# A minibinder against a Campylobacterales head decoration protein

The target was a head decoration protein from Campylobacterales, or possibly one domain of it. Its site combined β-strands with neighboring loops.

Target sequence: MAETYTPDNLIAGETRTVCDIVTIASGGTALKRGAVLGKVTATGKLILSASDAVDGSQTPSAILAEDCDPSLADVTNVAVYIKGEFNANALSFGTGHTAASVKDALRDGGIYIKTAVTA

Starting minibinder, 87 residues: DESFFFSKKFSAKELMRIAQEMLNAILSLPPEEREEKLRRLHRFFRNAFRRLRRMGEGKYIKVLIIEMRDYPGSHFVREFERFLENQ

This is the structural model for those sequences.
């Protein structure tokens, strides 16, 4: 039997994902795949989206597709998801954000957050 | 035949976008038709990845491999992961 290529817990269903390449701005702590990011308007770089930010990054727009550690410097050539359907339970959030608070802004860009439904 | 696509000069981002469209086209087919389409497009993806590597554009190879891994049953992605090893 061949090894499965099942995506990890982040990907919800068979909806196509689309990635892009970004720069993650320096600062904060290491980020994991599934971190919800926002864009700093002045620079175009992405950081973990915190609801109390005032630089544009408070509005979530992407999901980190691979681990990266911006603590010491900008990280270039980082893959992020700009479209797709993702499990809310696998996301991580900056200060003040939750799956509920990020949902509408992400949907506006083509990113859909799926919550578990009990039968 | 994909030879026309590879005689044309594409930027790395154009190749990435074309490859993303080909992946979308595979998923739009009924399941029973996907295996033949995947087999025909295997040569396209191999040639696109070779070109991207020659251009020094490994970031776009990474994007495409991540997107391929996101589809259950994308067994052919194993062959292409070697392109990341030779950055």

The target's strands presented Cys19, Ile21 and Tyr81, and its loops Arg16, Thr17, Arg33, Glu66 and Asn77. The binder met them mainly with its fourth helix. All mutations were in the binder, and each mutant was compared with the parent sequence, the best design up to that point. Structures and binding effects alike were computed, and none was tested by experiment.

## The surface around target Ile21 and the binder's periphery

The first mutant had proline in place of Lys59, which lay against target Ile21 and Asn77. Probably, by the model's estimate, this left the binder holding the target less tightly. No reliable bound arrangement emerged, perhaps because proline, lacking an amide hydrogen, disturbed the fourth helix.

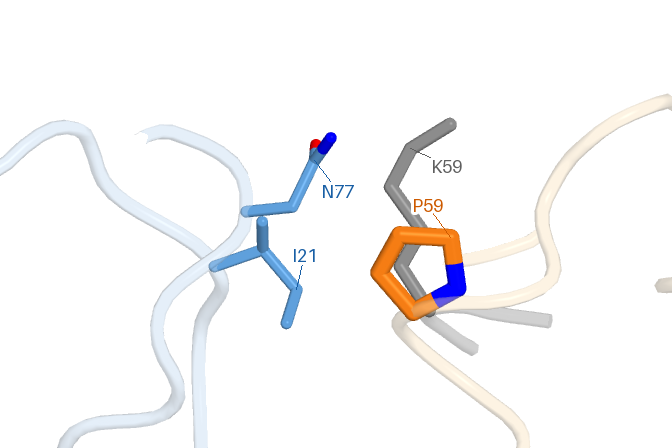
Proline (orange) in place of Lys59 (gray), with target Ile21 and Asn77 (blue). In every panel, a dashed line is a polar contact in that particular model; the text goes by what most predictions agree on, which may be fewer bonds.

Next came glutamate in place of Arg78, a fifth-helix residue with no lasting target contact. The prediction was for flat binding. Glutamate found no partner either, which may explain the tolerance, although binder Pro72 lost touch with target Pro7. The parent sequence was kept.

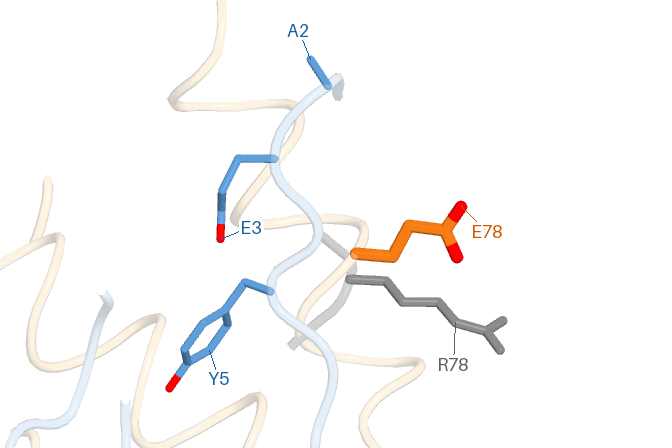
Glutamate in place of Arg78, with target Ala2, Glu3 and Tyr5.

One mutant combined glutamate in place of Asn24, asparagine in place of Val63, and phenylalanine in place of both Lys59 and Val77. Asn24 had touched target Arg16, Val63 target Cys19 and Ile21, and Lys59 target Ile21 and Asn77; Val77 stood apart. Judged against the parent sequence, the set conferred greatly diminished predicted binding. A polar amide at position 63 may have suited its nonpolar surroundings poorly, but no mutation was isolated.

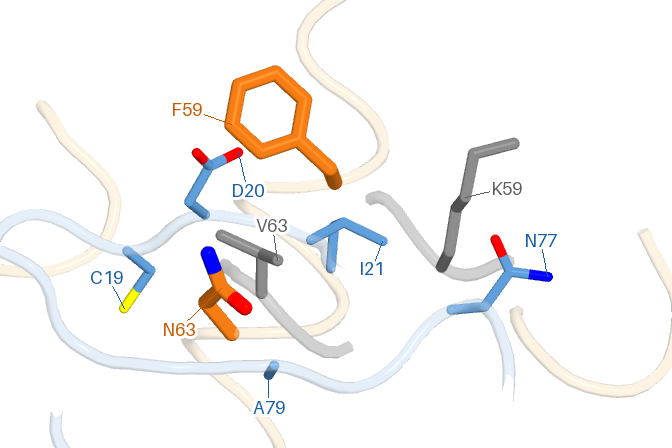
Asparagine in place of Val63 and phenylalanine in place of Lys59, with target Cys19, Ile21 and Asn77.

Another carried tyrosine in place of both Asn24 and Asp70, serine in place of Lys62, and lysine in place of Glu67. On the target, Asn24 had met Arg16, Asp70 and Lys62 had formed salt bridges with Arg33 and Glu66 respectively, and Glu67 had hydrogen-bonded to the Cys19 backbone. The modeled binder probably held on far less tightly. Losing several polar links at once was a plausible cause.

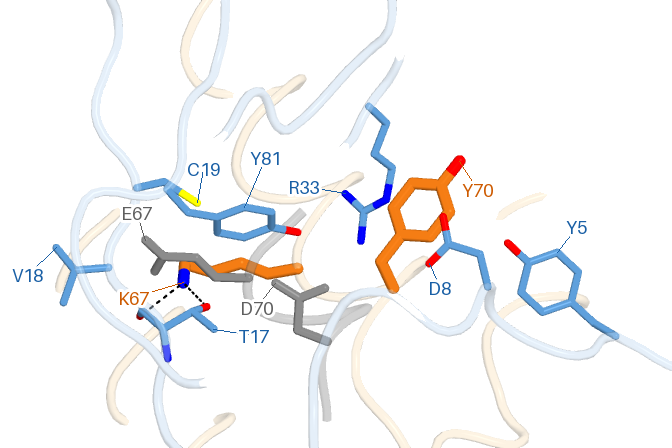
Tyrosine in place of Asp70 and lysine in place of Glu67, with target Cys19, Arg33 and Tyr81.

Histidine in place of Lys62 changed a residue that both paired with target Glu66 and hydrogen-bonded to the backbone of target Asn77. The computed call was that binding went sharply down. Shorter and mostly uncharged, histidine presumably could not reproduce those links.

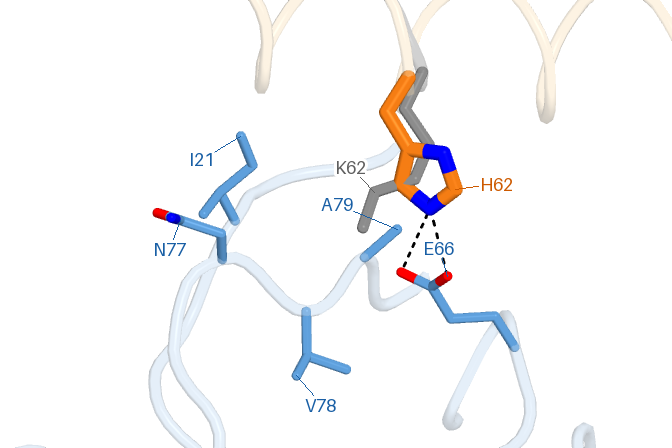
Histidine in place of Lys62, with target Glu66 and Asn77.

Isoleucine in place of Val77 enlarged a side chain that had no regular partner on the target. Relative to the parent sequence, it conferred essentially no predicted change and was not retained. Isoleucine also stayed out of contact, so its extra carbon apparently added nothing.

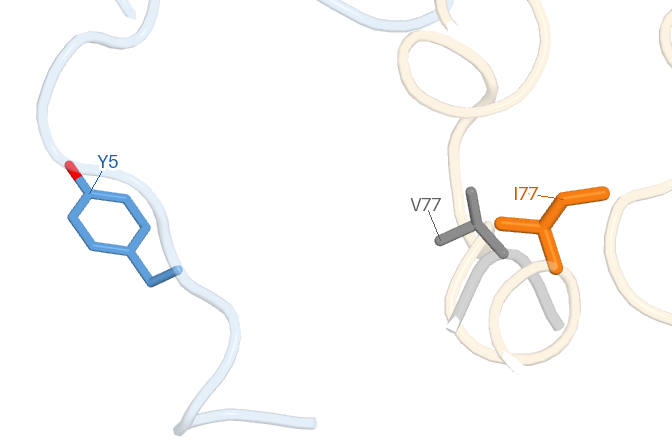
Isoleucine in place of Val77, with target Tyr5.

## Binder Asp70 and the surrounding contacts

Proline was tried in place of Asp70, which rested on target Ile11, hydrogen-bonded to target Thr17 and Tyr81, and paired with target Arg33. The likely result, as modeled, was looser binding. Proline could supply none of those polar bonds and may also have distorted the end of the helix.

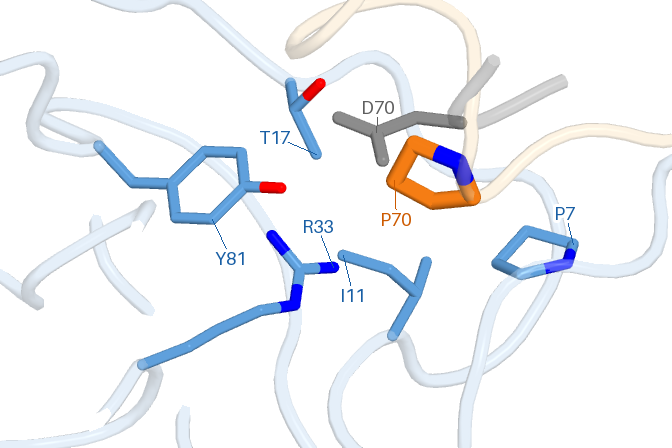
Proline in place of Asp70, overlaid on the parent's pose, with target Thr17, Arg33 and Tyr81.

Isoleucine in place of the same Asp70 came with asparagine in place of Arg17, phenylalanine in place of Tyr71, and glutamine in place of Arg78. Tyr71 had leaned on target Arg16, while neither binder arginine had a persistent contact. Here the forecast was that binding fell. The missing carboxylate was a reasonable suspect, though not the only one.

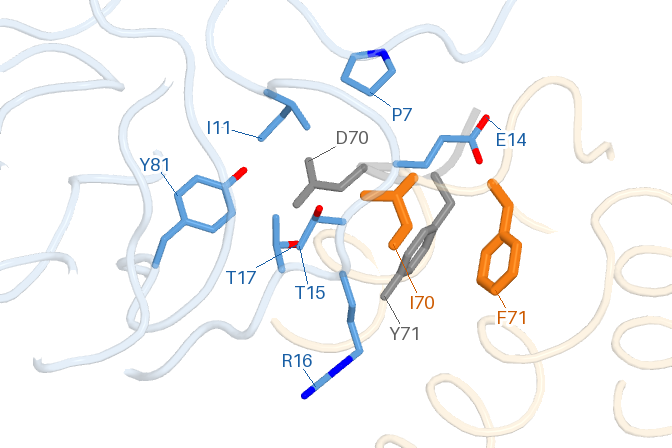
Isoleucine in place of Asp70 and phenylalanine in place of Tyr71, overlaid on the parent's pose, with target Arg16, Thr17 and Tyr81.

The following mutant had asparagine in place of both Arg17 and Ser74, phenylalanine in place of Gln20, and leucine in place of Arg78. Of these, Gln20 had grazed target Val18 and Cys19, and Ser74 target Tyr5. Compared with the parent sequence, the combination conferred diminished computed binding. Such faint contacts did not explain the loss.

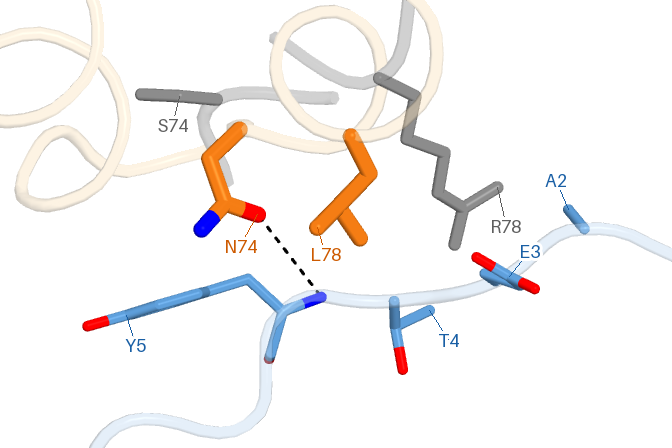
Leucine in place of Arg78 and asparagine in place of Ser74, with target Ala2 through Tyr5.

Tyrosine in place of Asp70, the partner of target Thr17, Arg33 and Tyr81, was then tested alone. Probably, according to the prediction, it left the binder attached much less tightly. No dependable complex was found, which suggested that a bulky neutral ring could not stand in for a small acid.

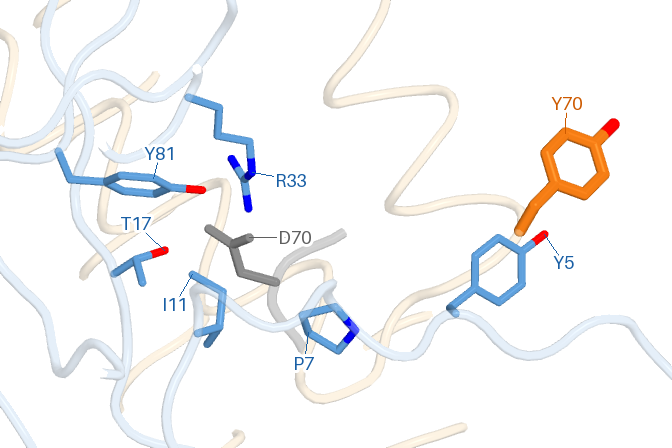
Tyrosine in place of Asp70, overlaid on the parent's pose, with target Thr17, Arg33 and Tyr81.

Leucine in place of both Gln20 and Ile66 accompanied alanine in place of Glu67 and methionine in place of Arg78. The first three had bordered target Cys19, with Ile66 also touching target Tyr81. The verdict was that predicted binding dropped steeply. Alanine could not reach the target backbone as Glu67 had, although the other mutations may have contributed.

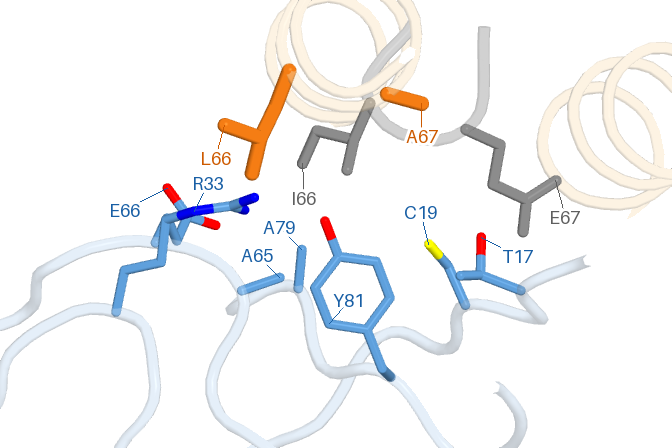
Leucine in place of Ile66 and alanine in place of Glu67, with target Thr17, Cys19 and Tyr81.

## The side chains facing target Ile21 and Glu66

Phenylalanine in place of Tyr60 removed the hydroxyl from a ring that rested on target Ile21. Set against the parent sequence, it conferred about the same expected binding and was not adopted. Position 60 and binder Pro72 lost their regular contacts, while binder Gln20 gained a backbone hydrogen bond with target Arg16, possibly in compensation.

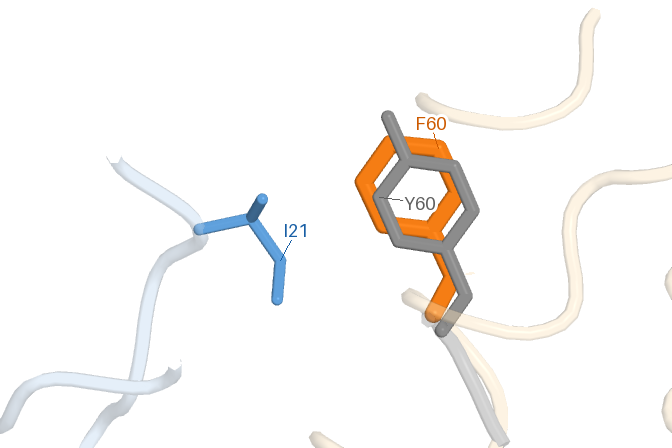
Phenylalanine in place of Tyr60, with target Ile21.

Lysine in place of Tyr60 altered the same neighbor of target Ile21. In the model, this probably left binding far weaker. Since phenylalanine had been tolerated, the trouble seemed to be the lost ring or the added charge.

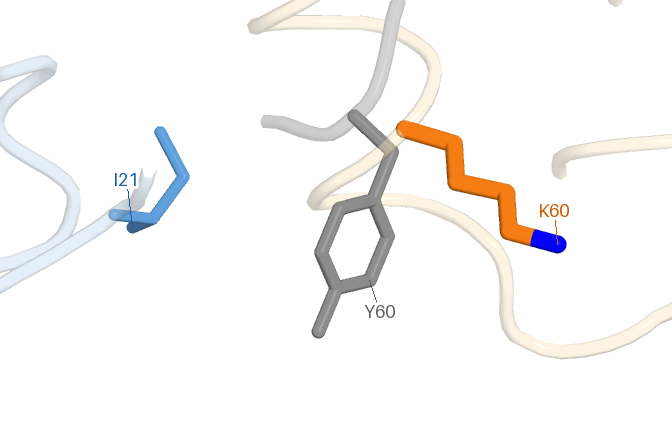
Lysine in place of Tyr60, with target Ile21.

Glutamate in place of Lys62 reversed the charge that had paired with target Glu66. The call was for a large fall in predicted binding. Repulsion between the acids was possible, but the similar result with histidine pointed to the loss of lysine's long, cationic side chain.

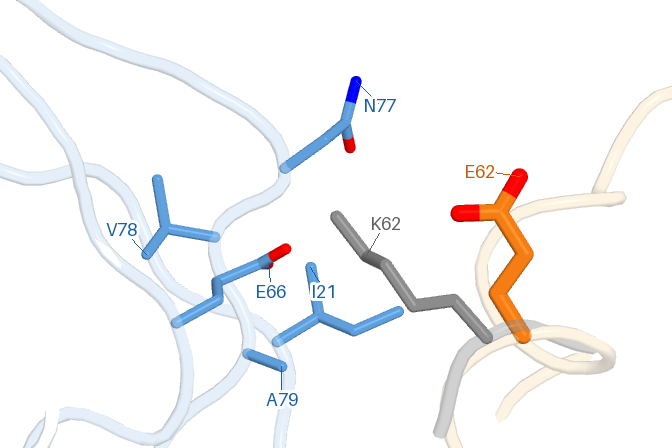
Glutamate in place of Lys62, with target Glu66 and Asn77.

## The target segment from Arg16 to Asp20

Glutamine was put in place of Glu67, which lay along target Thr17, Val18 and Cys19 and bonded to the backbone of the last. Judged against the parent sequence, it conferred greatly improved predicted binding, and this mutant became the parent. Gln67 hydrogen-bonded to both the backbone and the side chain of target Thr17 while still touching Cys19. Binder Asn24 also gained a bond to that threonine's backbone, as binder Asp70 lost its bond to the residue. Binder Arg34 paired with target Glu14, and binder Ile66 met target Glu66. An amide can donate hydrogen bonds as well as accept them and is easier to bury than a carboxylate, which likely suited this stretch of backbone.

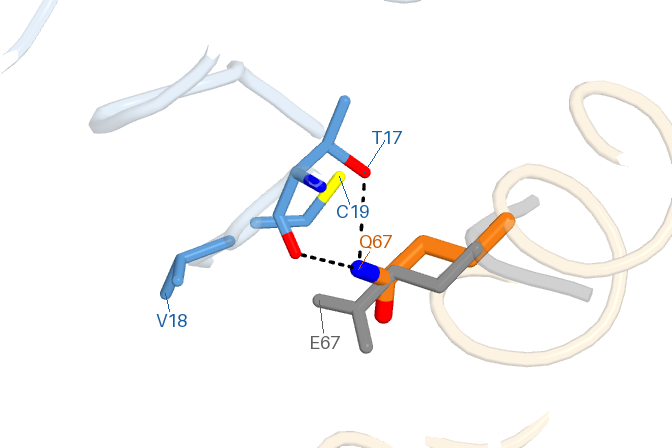
Glutamine in place of Glu67, with target Thr17, Val18 and Cys19.

The new parent received leucine in place of Glu2, phenylalanine in place of Met16, alanine in place of Val63, and lysine in place of Arg69. Glu2 had no stable contact, Met16 had brushed target Cys19, Val63 had covered target Cys19 and Ile21, and Arg69 had lain on target Tyr5. Probably, as computed, the mutations left the binder holding on more tightly, and all four were carried forward. Phe16 settled against target Cys19 and binder Gln20 against target Val18. Ala63 and Lys69 made only glancing contacts, and Leu2 no steady one. The ring may have complemented the smaller alanine, but no single mutation could be credited.

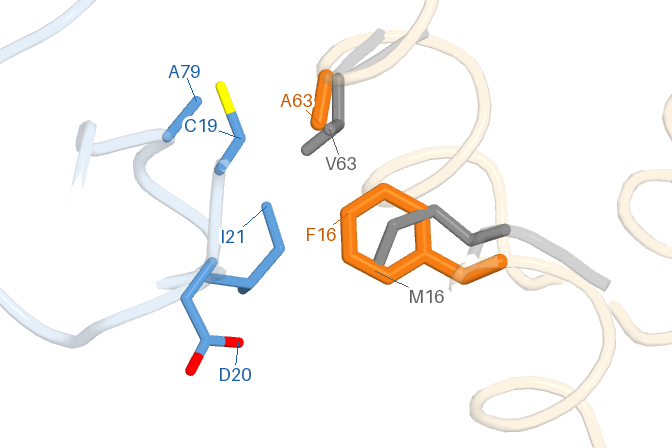
Alanine in place of Val63 and phenylalanine in place of Met16, with target Cys19, Ile21 and Ala79.

Onto that parent went lysine in place of Arg17, arginine in place of Asn24, phenylalanine in place of Lys59, and threonine in place of Tyr71. By then Arg17 bonded to target Asp20 and the Cys19 backbone, and Asn24 to the target's Thr17 backbone. Lys59 touched target Ile21 and Asn77, and Tyr71 skimmed the target's loops. The predicted call was that binding went down, and the mutant was set aside. Phe59 kept the old contacts, but Lys17 and Thr71 had no lasting ones, and binder Ile66 left target Glu66. Arg24 touched target Val18 and sat near the like charge of target Arg16. Repulsion and lost polar bonds may both have mattered.

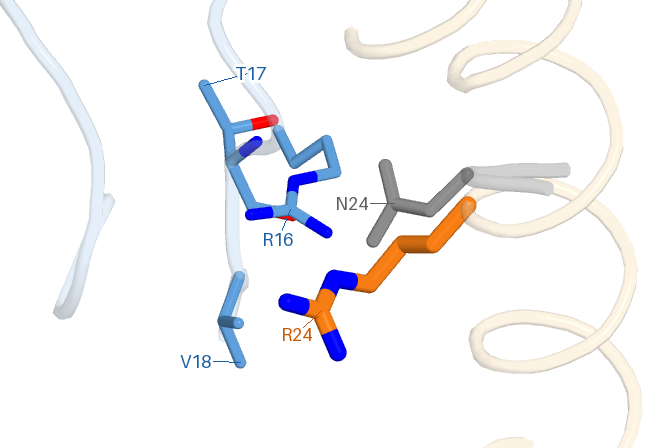
Arginine in place of Asn24, with target Arg16, Thr17 and Val18.

## The interface as a whole

The best design differed from the start by Leu2, Phe16, Ala63, Gln67 and Lys69. It was predicted to bind far better, and its interface was modeled with confidence.

Final sequence: DLSFFFSKKFSAKELFRIAQEMLNAILSLPPEEREEKLRRLHRFFRNAFRRLRRMGEGKYIKALIIQMKDYPGSHFVREFERFLENQ

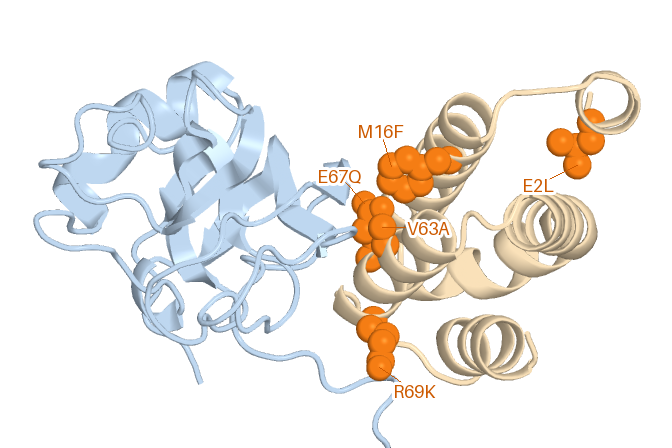
The final complex, with the target pale blue, the binder pale orange and the mutated side chains as orange spheres.

The predictions favored a neutral amide at binder position 67, facing target Thr17, flanked by two charged anchors: lysine at 62 for target Glu66, and aspartate at 70 for target Arg33 and Tyr81. They also favored an aromatic ring at 60, near target Ile21. With support only from combined mutations, they preferred phenylalanine at 16 and alanine at 63 around target Cys19, arginine at 17 for target Asp20, and asparagine at 24 for the target backbone. Binder positions 77 and 78 tolerated the single mutations tried. The models argued against proline in the fourth helix, lysine at 60, replacement of either anchor and, less certainly, a positive charge beside target Arg16.